# Replacements in a nanobody directed at a bacterial DUF6883 domain-containing protein

Target, DUF6883 domain-containing protein: MKLPNAEQLVVGREKIEDYLLNPTHRYGASKAHCFGQFGFRAEHWELLAQSLREHGQLHEVTKVKQSVFGPRYEVDGTLPAPDGRTPRVRTVWQHDRGQQLAPRLVTAYPLEEVEP

Starting nanobody, numbered sequentially along the chain: QVQLVESGGGPVEAGGSLRLSCAASGRYFSRLTLAWFRQAPGKEREFLSVLYGSDGYISIADSVKGRFTMSRDPAKITVYLQMNGLKPEDTAVYYCAAFDDDDDDDGGFDEDDGDWGQGTQVTVSS

The two are predicted to dock like this:
Amino acid sequence: MKLPNAEQLVVGREKIEDYLLNPTHRYGASKAHCFGQFGFRAEHWELLAQSLREHGQLHEVTKVKQSVFGPRYEVDGTLPAPDGRTPRVRTVWQHDRGQQLAPRLVTAYPLEEVEP
Amino acid sequence: QVQLVESGGGPVEAGGSLRLSCAASGRYFSRLTLAWFRQAPGKEREFLSVLYGSDGYISIADSVKGRFTMSRDPAKITVYLQMNGLKPEDTAVYYCAAFDDDDDDDGGFDEDDGDWGQGTQVTVSS
């Protein structure tokens, strides 16, 4: 199965710039390091945002966890990177009941160790 | 463990307003998802609103849309529930809950996994 309304997936600029590509973020620094090694850069945040949106559109849902706020989805699959690699990445999406037509990105991270 | 202290409840006349506060503290206080719930006598606990720690997104339950809003103090881990147009059916104990919002795949939003405050009583008279 695919994410619901996948054509309208939400990936926020602040999620990219302030978290996933922010090497000084208290909780996201390891993710920023990993995505940076693949060639993603904060000054070109749009590229990672588009890549993550396409990841959620292309790949199938691998896990659904119900929560008190609505379903949370995990999507595993390859993410083409600027350095030419295609790491396997997990994207995590939240779909709040009654709030949005499509899920929004919560986080993303490589499923395999990142090689220098 | 997170400690939660709710305040701001009390009696209010129908059509009135109240602002509830929830102050969070604890030695592992970092990235918390904070939510408001309520429980009226003889009823199941009802979700009202959530502020996600991961991205600051706020979601409001349809039952209170347009009357309740959630916000936070940018300087502290304190969240507020502004309640306008109060009705007698809003009479309940209002609870703040905190959920760990780590990036691991567990999600951590099962009701039993949250830290809950003691609650604050809101009583709306007709």

All structures and outcomes here are computational predictions, and none has been measured in an assay.

## Mutant 1

Predicted affinity following the binder replacements p.Phe29Trp + p.Tyr52Lys + p.Gly107Arg + p.Asp110Arg turns out much lower than that of the starting design, which remains the baseline. Binder Tyr52, in CDR2, lies against target Phe69, Asp96 and Arg104 and hydrogen-bonds to Asp96. The mutant cannot be placed reliably on the target. Its added positive charges may be repelled by target Arg104, Lys65 and Arg72, although no replacement is tested alone.

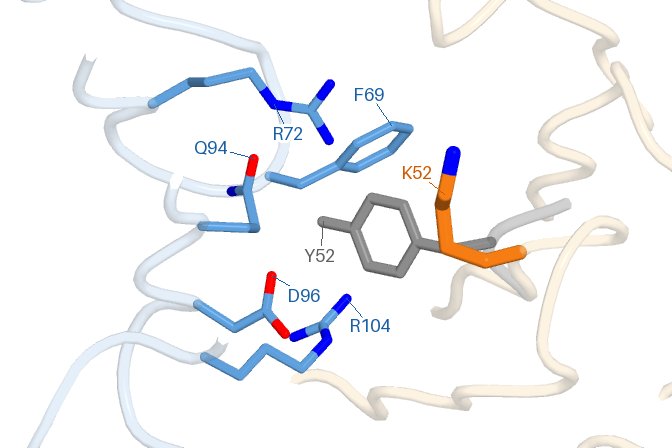
Replacement p.Tyr52Lys laid onto the baseline pose, with the old side chain in gray, the new one in orange and target residues, including Phe69, Asp96 and Arg104, in blue. These views use one predicted model apiece and draw its polar contacts as dashes; the text follows the consensus of the predictions, so the two can differ.

## Mutant 2

Relative to the baseline, p.Tyr52Arg + p.Gly108Tyr makes the predicted interaction much weaker, and the pair is discarded. No dependable complex emerges. Arginine at binder position 52 would face the like charge of target Arg104, while tyrosine adds bulk where CDR3 Gly108 only grazes target Lys65. Either could be responsible.

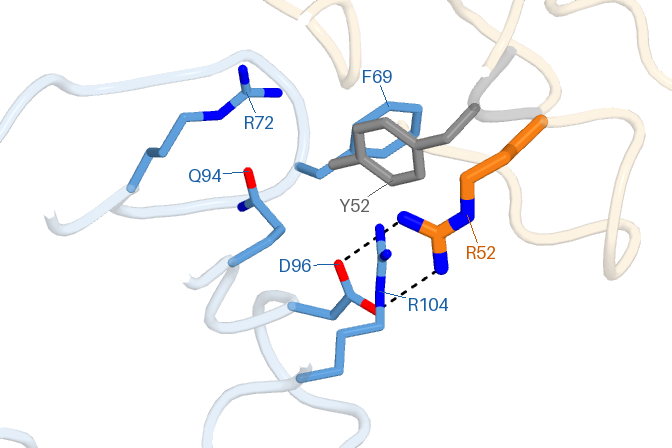
Replacement p.Tyr52Arg with target Phe69, Asp96 and Arg104.

## Mutant 3

After p.Ser30Asp + p.Gly53Ala + p.Phe109Tyr + p.Asp110Gly, the computed affinity is higher, and this mutant becomes the baseline. In CDR1, Asp30 settles against target Arg26, a plausible charge match. CDR3 Tyr109 keeps the phenylalanine's contacts with target Ser67 and Phe69 and adds a hydrogen bond between its backbone and that of target Val68. Binder Ala53 and Gly110 make only marginal contact, but the unchanged Ser54 now engages target Lys15, Tyr19 and His25. The gain cannot be assigned to one replacement.

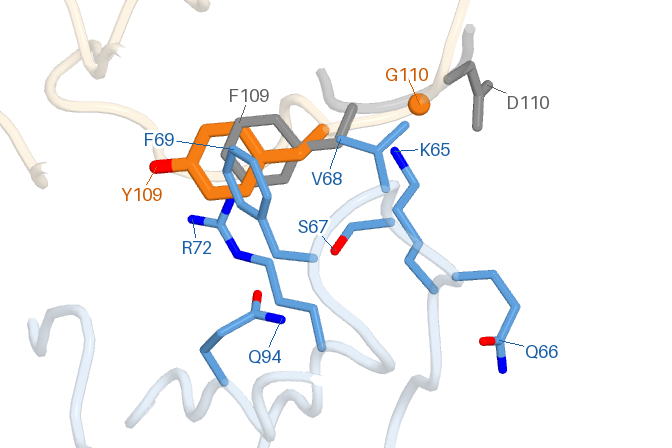
Replacements p.Phe109Tyr + p.Asp110Gly with target Ser67, Val68 and Phe69.

## Mutant 4

With p.Tyr57Asn + p.Ser59Gly + p.Tyr109Phe, the modelled association seems to deteriorate sharply, so the baseline stands. In CDR2, Tyr57 rests against target Arg104, and Ser59 hydrogen-bonds to target Asp96 and Gln99. The mutant's placement is uncertain, but loss of the serine hydroxyl is a plausible cause. Binder position 109 merely returns to its starting residue.

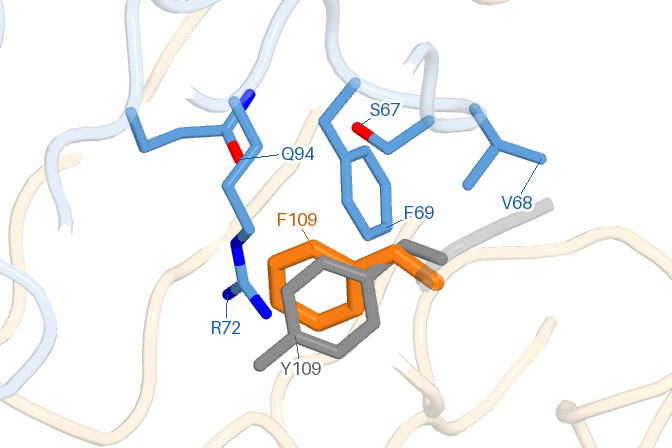
Replacement p.Tyr109Phe with target Val68, Phe69 and Arg72.

## Mutant 5

The predicted effect of p.Asp30Val + p.Ser59Gln + p.Tyr109Asp is that binding gets much weaker, and the set is dropped. No reliable structure is available to separate the causes. The binder loses an acid beside target Arg26, a compact hydrogen-bonding partner for target Asp96 and Gln99, and an aromatic ring against target Phe69.

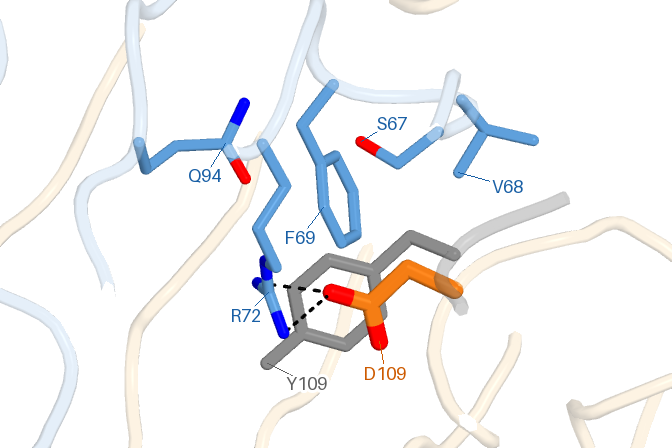
Replacement p.Tyr109Asp with target Ser67, Val68 and Phe69.

## Mutant 6

In the p.Asp30Gly + p.Arg31Pro + p.Tyr52Phe + p.Glu111Asp mutant, the predicted interaction is greatly weakened, and the baseline is kept. The binding mode is unresolved. Glycine and proline may reshape CDR1 where Asp30 and Arg31 meet target Arg26 and Tyr27, and binder Phe52 lacks the hydroxyl that bonds to target Asp96. The original binder Glu111 only skims target Val68.

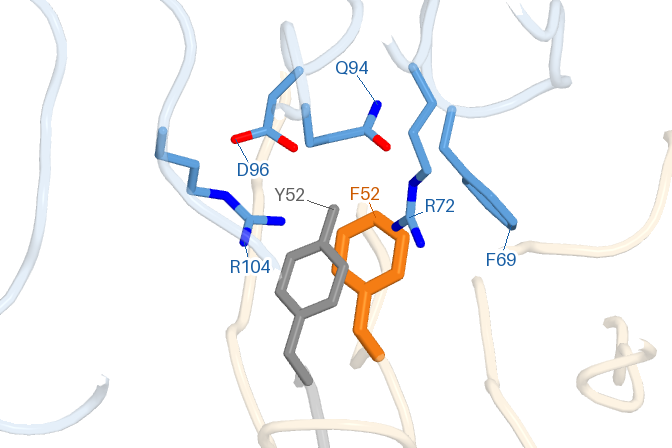
Replacement p.Tyr52Phe with target Phe69, Asp96 and Arg104.

## Mutant 7

Predicted affinity following p.Tyr52Glu turns out higher, and the replacement is carried forward. Binder Glu52 gives up the tyrosine's contacts with target Phe69 and Asp96, but stays against Arg104 and forms a salt bridge with it. This isolated change suggests that pairing with the arginine is worth more here than aromatic packing. Elsewhere, binder Asp105 gains a salt bridge to target Arg90, binder Asp106 loses one to target Lys63, and binder Tyr109 leaves target Ser67.

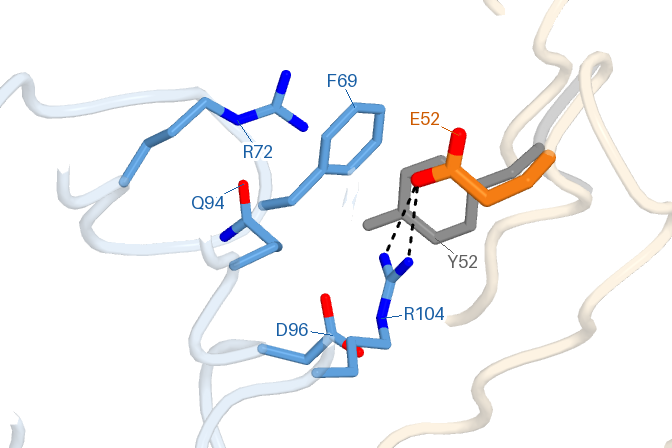
Replacement p.Tyr52Glu with target Phe69, Asp96 and Arg104.

## Mutant 8

Relative to the baseline, p.Val50Leu + p.Ser54Thr makes the computed interaction weaker, and neither replacement is kept. In CDR2, Leu50 contacts target Phe69 as valine does. Binder Thr54 retains target Tyr19 and His25 but loses the hydrogen bonds to Lys15 and Tyr27, and binder Asp30 shifts from target Arg26 to Tyr27. The extra bulk may disturb a close fit, which new bonds from binder Glu52 to target Lys15 and binder Tyr57 to target Asp96 apparently do not offset.

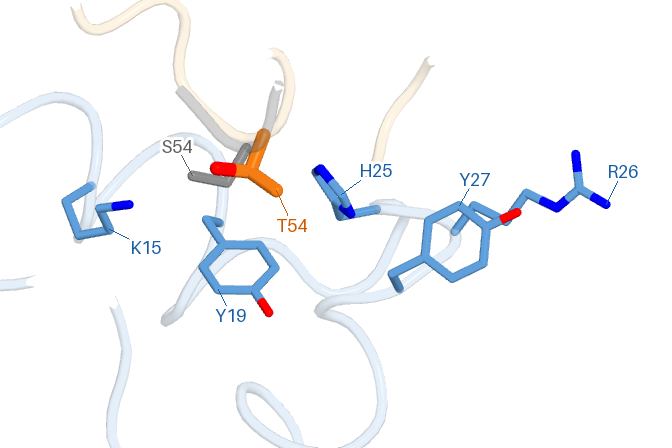
Replacement p.Ser54Thr with target Lys15, Tyr19, His25 and Tyr27.

## Mutant 9

After p.Asp30Met + p.Ala35Val + p.Asp101Glu + p.Gly108Ile, the expected affinity is far lower, leaving the baseline unchanged. Binder Asp30 normally meets target Arg26, and CDR3 Asp101 hydrogen-bonds to target Tyr27. The mutant has no trustworthy placement. Its branched side chains at 35 and 108 could crowd target Phe69 and Lys65, respectively, or the lost charge at 30 could matter.

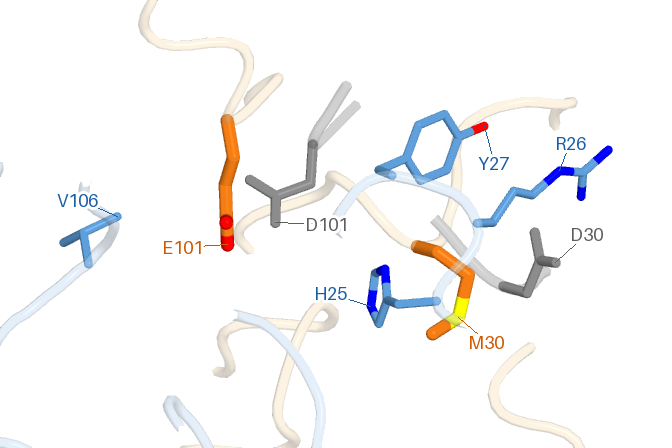
Replacements p.Asp30Met + p.Asp101Glu with target His25, Arg26 and Tyr27.

## Mutant 10

With p.Ser54Gly + p.Asp55Gly + p.Ser59Gly + p.Phe99Tyr, the modelled association seems to deteriorate severely, and the mutant is set aside. Its contacts cannot be read with confidence. The glycines strip CDR2 of side chains that bond to target Lys15, Asp96 and Gln99, and probably loosen the loop. Binder Tyr99 also brings a hydroxyl toward the nonpolar target residues Val68 and Phe69.

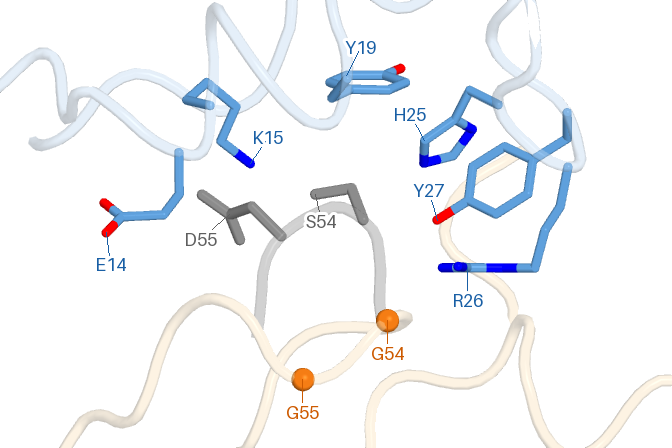
Replacements p.Ser54Gly + p.Asp55Gly laid onto the baseline pose, with target Glu14, Lys15 and Tyr19.

## Mutant 11

The expected effect of p.Asp55Glu + p.Asp105Asn is that binding gets much weaker, so both aspartates stay. Binder Asp55 forms a salt bridge with target Lys15. Binder Asp105 pairs with target Arg90 and hydrogen-bonds to target Tyr109, although it also lies near target Glu74. No convincing complex results, which suggests that side-chain length at 55, charge at 105, or both matter.

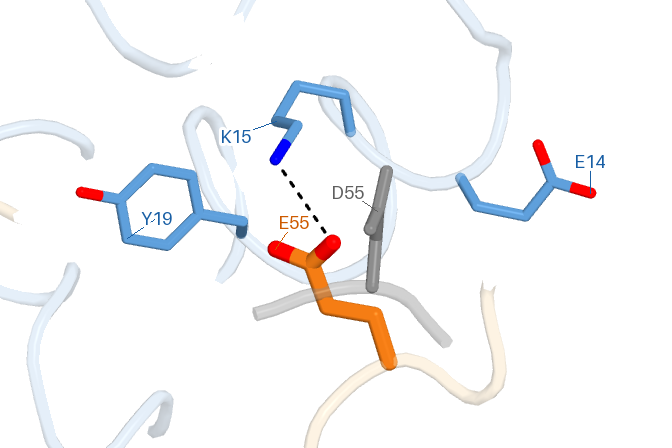
Replacement p.Asp55Glu with target Glu14, Lys15 and Tyr19.

## Mutant 12

In the p.Tyr57Glu + p.Gly108Asp mutant, the predicted interaction is strengthened, giving a new baseline. Binder position 57 trades contact with target Arg104 for a salt bridge to Lys15, while binder Asp108 only brushes target Lys65 and Gln66. Framework Phe47 gains contact with target Asp96, but binder Ser54 and Asp105 lose their bonds to target Lys15 and Arg90, respectively. The new salt bridge is a plausible source of the gain, though it is not isolated.

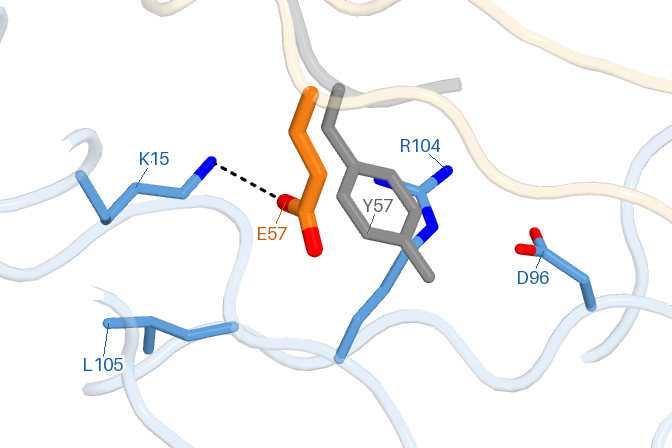
Replacement p.Tyr57Glu with target Lys15, Asp96 and Arg104.

## Mutant 13

Computed affinity following p.Asp30Gln + p.Ser54Gln + p.Asp106Ser + p.Tyr109Phe turns out far lower, and the baseline holds. The mutant's orientation is uncertain. It lacks the acid beside target Arg26 and the one at 106 that pairs with target Lys65. Glutamine may also be too large where binder Ser54 nestles among target Tyr19, His25 and Tyr27, and binder position 109 loses its hydroxyl near target Arg72.

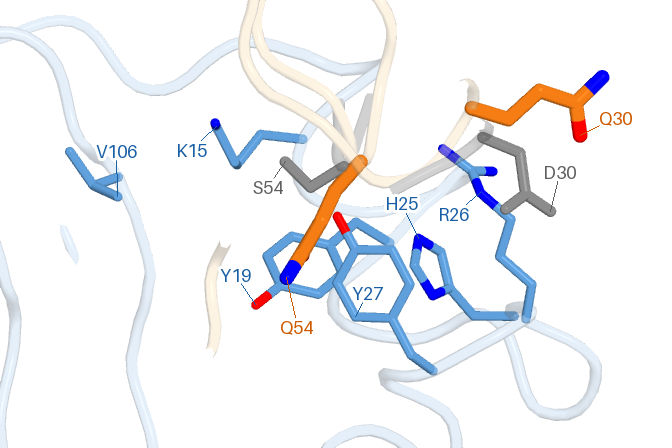
Replacements p.Ser54Gln + p.Asp30Gln laid onto the baseline pose, with target Tyr19, His25, Arg26 and Tyr27.

## Mutant 14

Relative to the baseline, p.Asp30Ser + p.Asp101Glu + p.Asp103Tyr makes the predicted interaction much weaker, and the set is not retained. CDR3 Asp101 and Asp103 both lie against target Tyr27, and Asp103 forms a salt bridge with target Lys31. Removing acids beside target Lys31 and Arg26 may explain the loss, but the mutant's structure is too uncertain to confirm this.

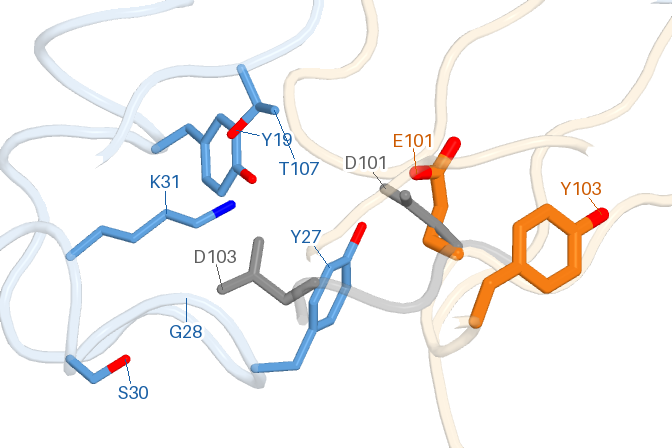
Replacements p.Asp103Tyr + p.Asp101Glu laid onto the baseline pose, with target Tyr27 and Lys31.

## Mutant 15

After p.Tyr28Ala, the predicted affinity is about the same, and the baseline keeps its tyrosine. Neither residue at this CDR1 position makes a persistent contact with the target, so the ring appears to contribute little to the interface.

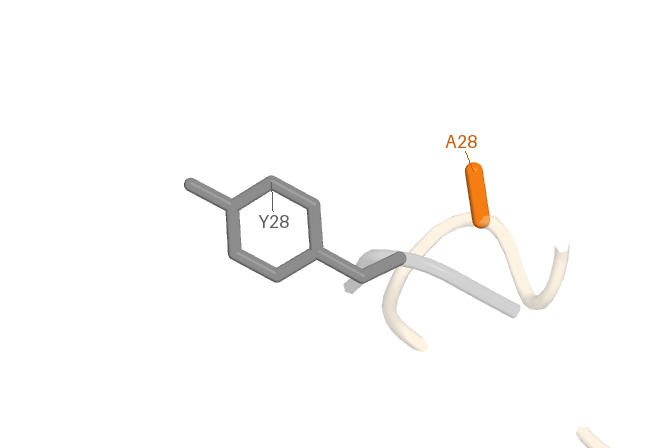
Replacement p.Tyr28Ala, with the baseline binder laid onto the mutant's pose and no target residue near enough to draw.

## Mutant 16

With p.Ser59Asn, the modelled association seems to deteriorate, and serine is retained. Binder Asn59 still touches target Arg104 but loses the hydrogen bonds to Asp96 and Gln99. A restored bond from binder Ser54 to target Lys15 does not compensate. Position 59 therefore seems to need the short reach of the serine hydroxyl as well as its polarity.

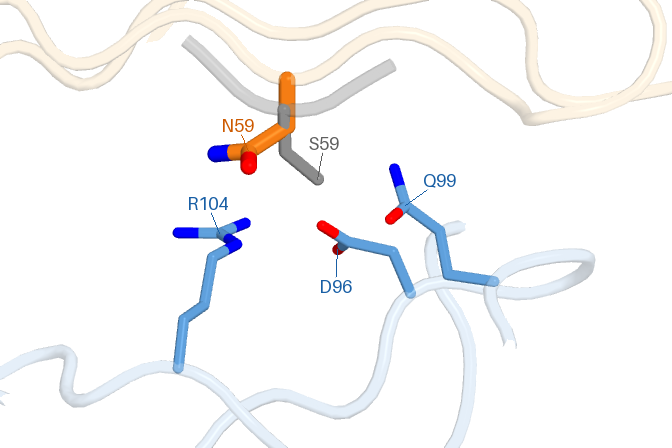
Replacement p.Ser59Asn with target Asp96, Gln99 and Arg104.

## Mutant 17

The computed effect of p.Glu52Gln + p.Asp55Leu + p.Ser59Asp + p.Asp103Asn is that binding gets far weaker, and the baseline remains. No well-defined complex is obtained. The replacements at 52, 55 and 103 remove the charges paired with target Arg104, Lys15 and Lys31, while binder Asp59 would put an acid beside target Asp96. Poorer charge complementarity is a likely explanation.

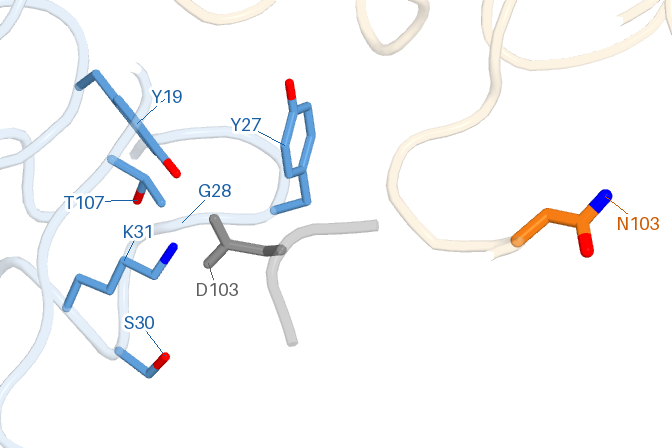
Replacement p.Asp103Asn laid onto the baseline pose, with target Tyr27 and Lys31.

## Mutant 18

In the p.Leu34Met + p.Asp101Glu + p.Gly107Gln mutant, the predicted interaction is strengthened, and all three replacements are kept. Their own contacts do not explain this. Binder Met34, like the leucine, has no lasting target contact, Glu101 stays against target Tyr27 without the former hydrogen bond, and Gln107 loses the backbone bond to target Arg72.

The benefit may come from an adjustment of CDR3, since binder Asp105 now pairs with target Lys31 and rests against target Tyr109, and binder Asp108 pairs with target Lys65. Glu101, also present in mutants 9 and 14, is evidently tolerated in this setting.

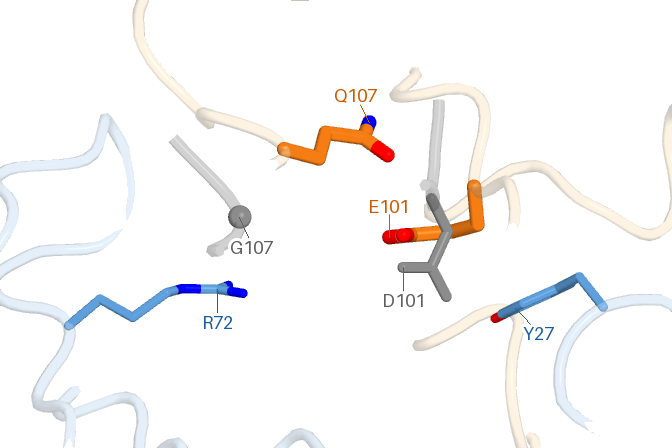
Replacements p.Asp101Glu + p.Gly107Gln with target Tyr27 and Arg72.

## Final design and preferences of the target

Mutant 18 is the best design overall and is predicted to bind far more strongly than the starting nanobody. It combines the replacements of mutants 3, 7, 12 and 18.

Final sequence: QVQLVESGGGPVEAGGSLRLSCAASGRYFDRLTMAWFRQAPGKEREFLSVLEASDGEISIADSVKGRFTMSRDPAKITVYLQMNGLKPEDTAVYYCAAFDEDDDDDQDYGEDDGDWGQGTQVTVSS

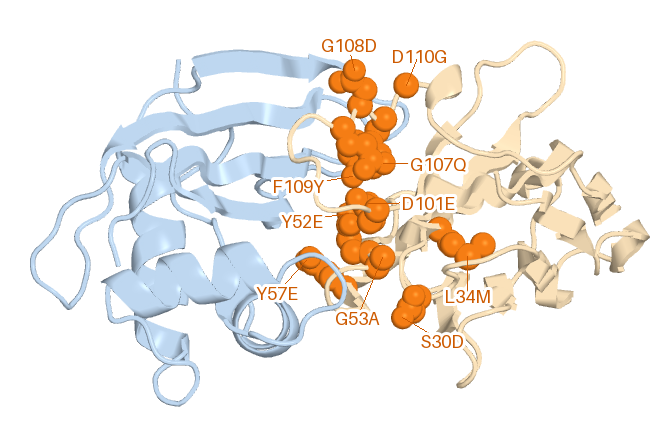
The whole final complex, with the target in pale blue, the binder in pale orange and side chains that differ from the start as orange spheres.

The predictions favor a nonpolar cradle for target Val68 and Phe69, formed by binder Ala35, Phe37, Phe47, Val50, Phe99, Tyr109 and Trp116. Around it they favor acidic side chains facing the target's basic residues: binder Glu52 with target Arg104, Asp55 and Glu57 with target Lys15, Asp30 with target Arg26, Asp105 with target Lys31, and Asp108 with target Lys65. Small polar residues suit the close contacts of CDR2, with Ser54 against target Tyr19, His25 and Tyr27, and Ser59 bonding to target Asp96 and Gln99. Of these preferences, only Glu52 and Ser59 rest on single replacements; the others are inferred from contacts and combined changes.

The predictions disfavor replacing binder Ser59 and, less certainly, enlarging Ser54, lengthening Asp55, removing the paired acids or adding positive charge near the target's lysines and arginines.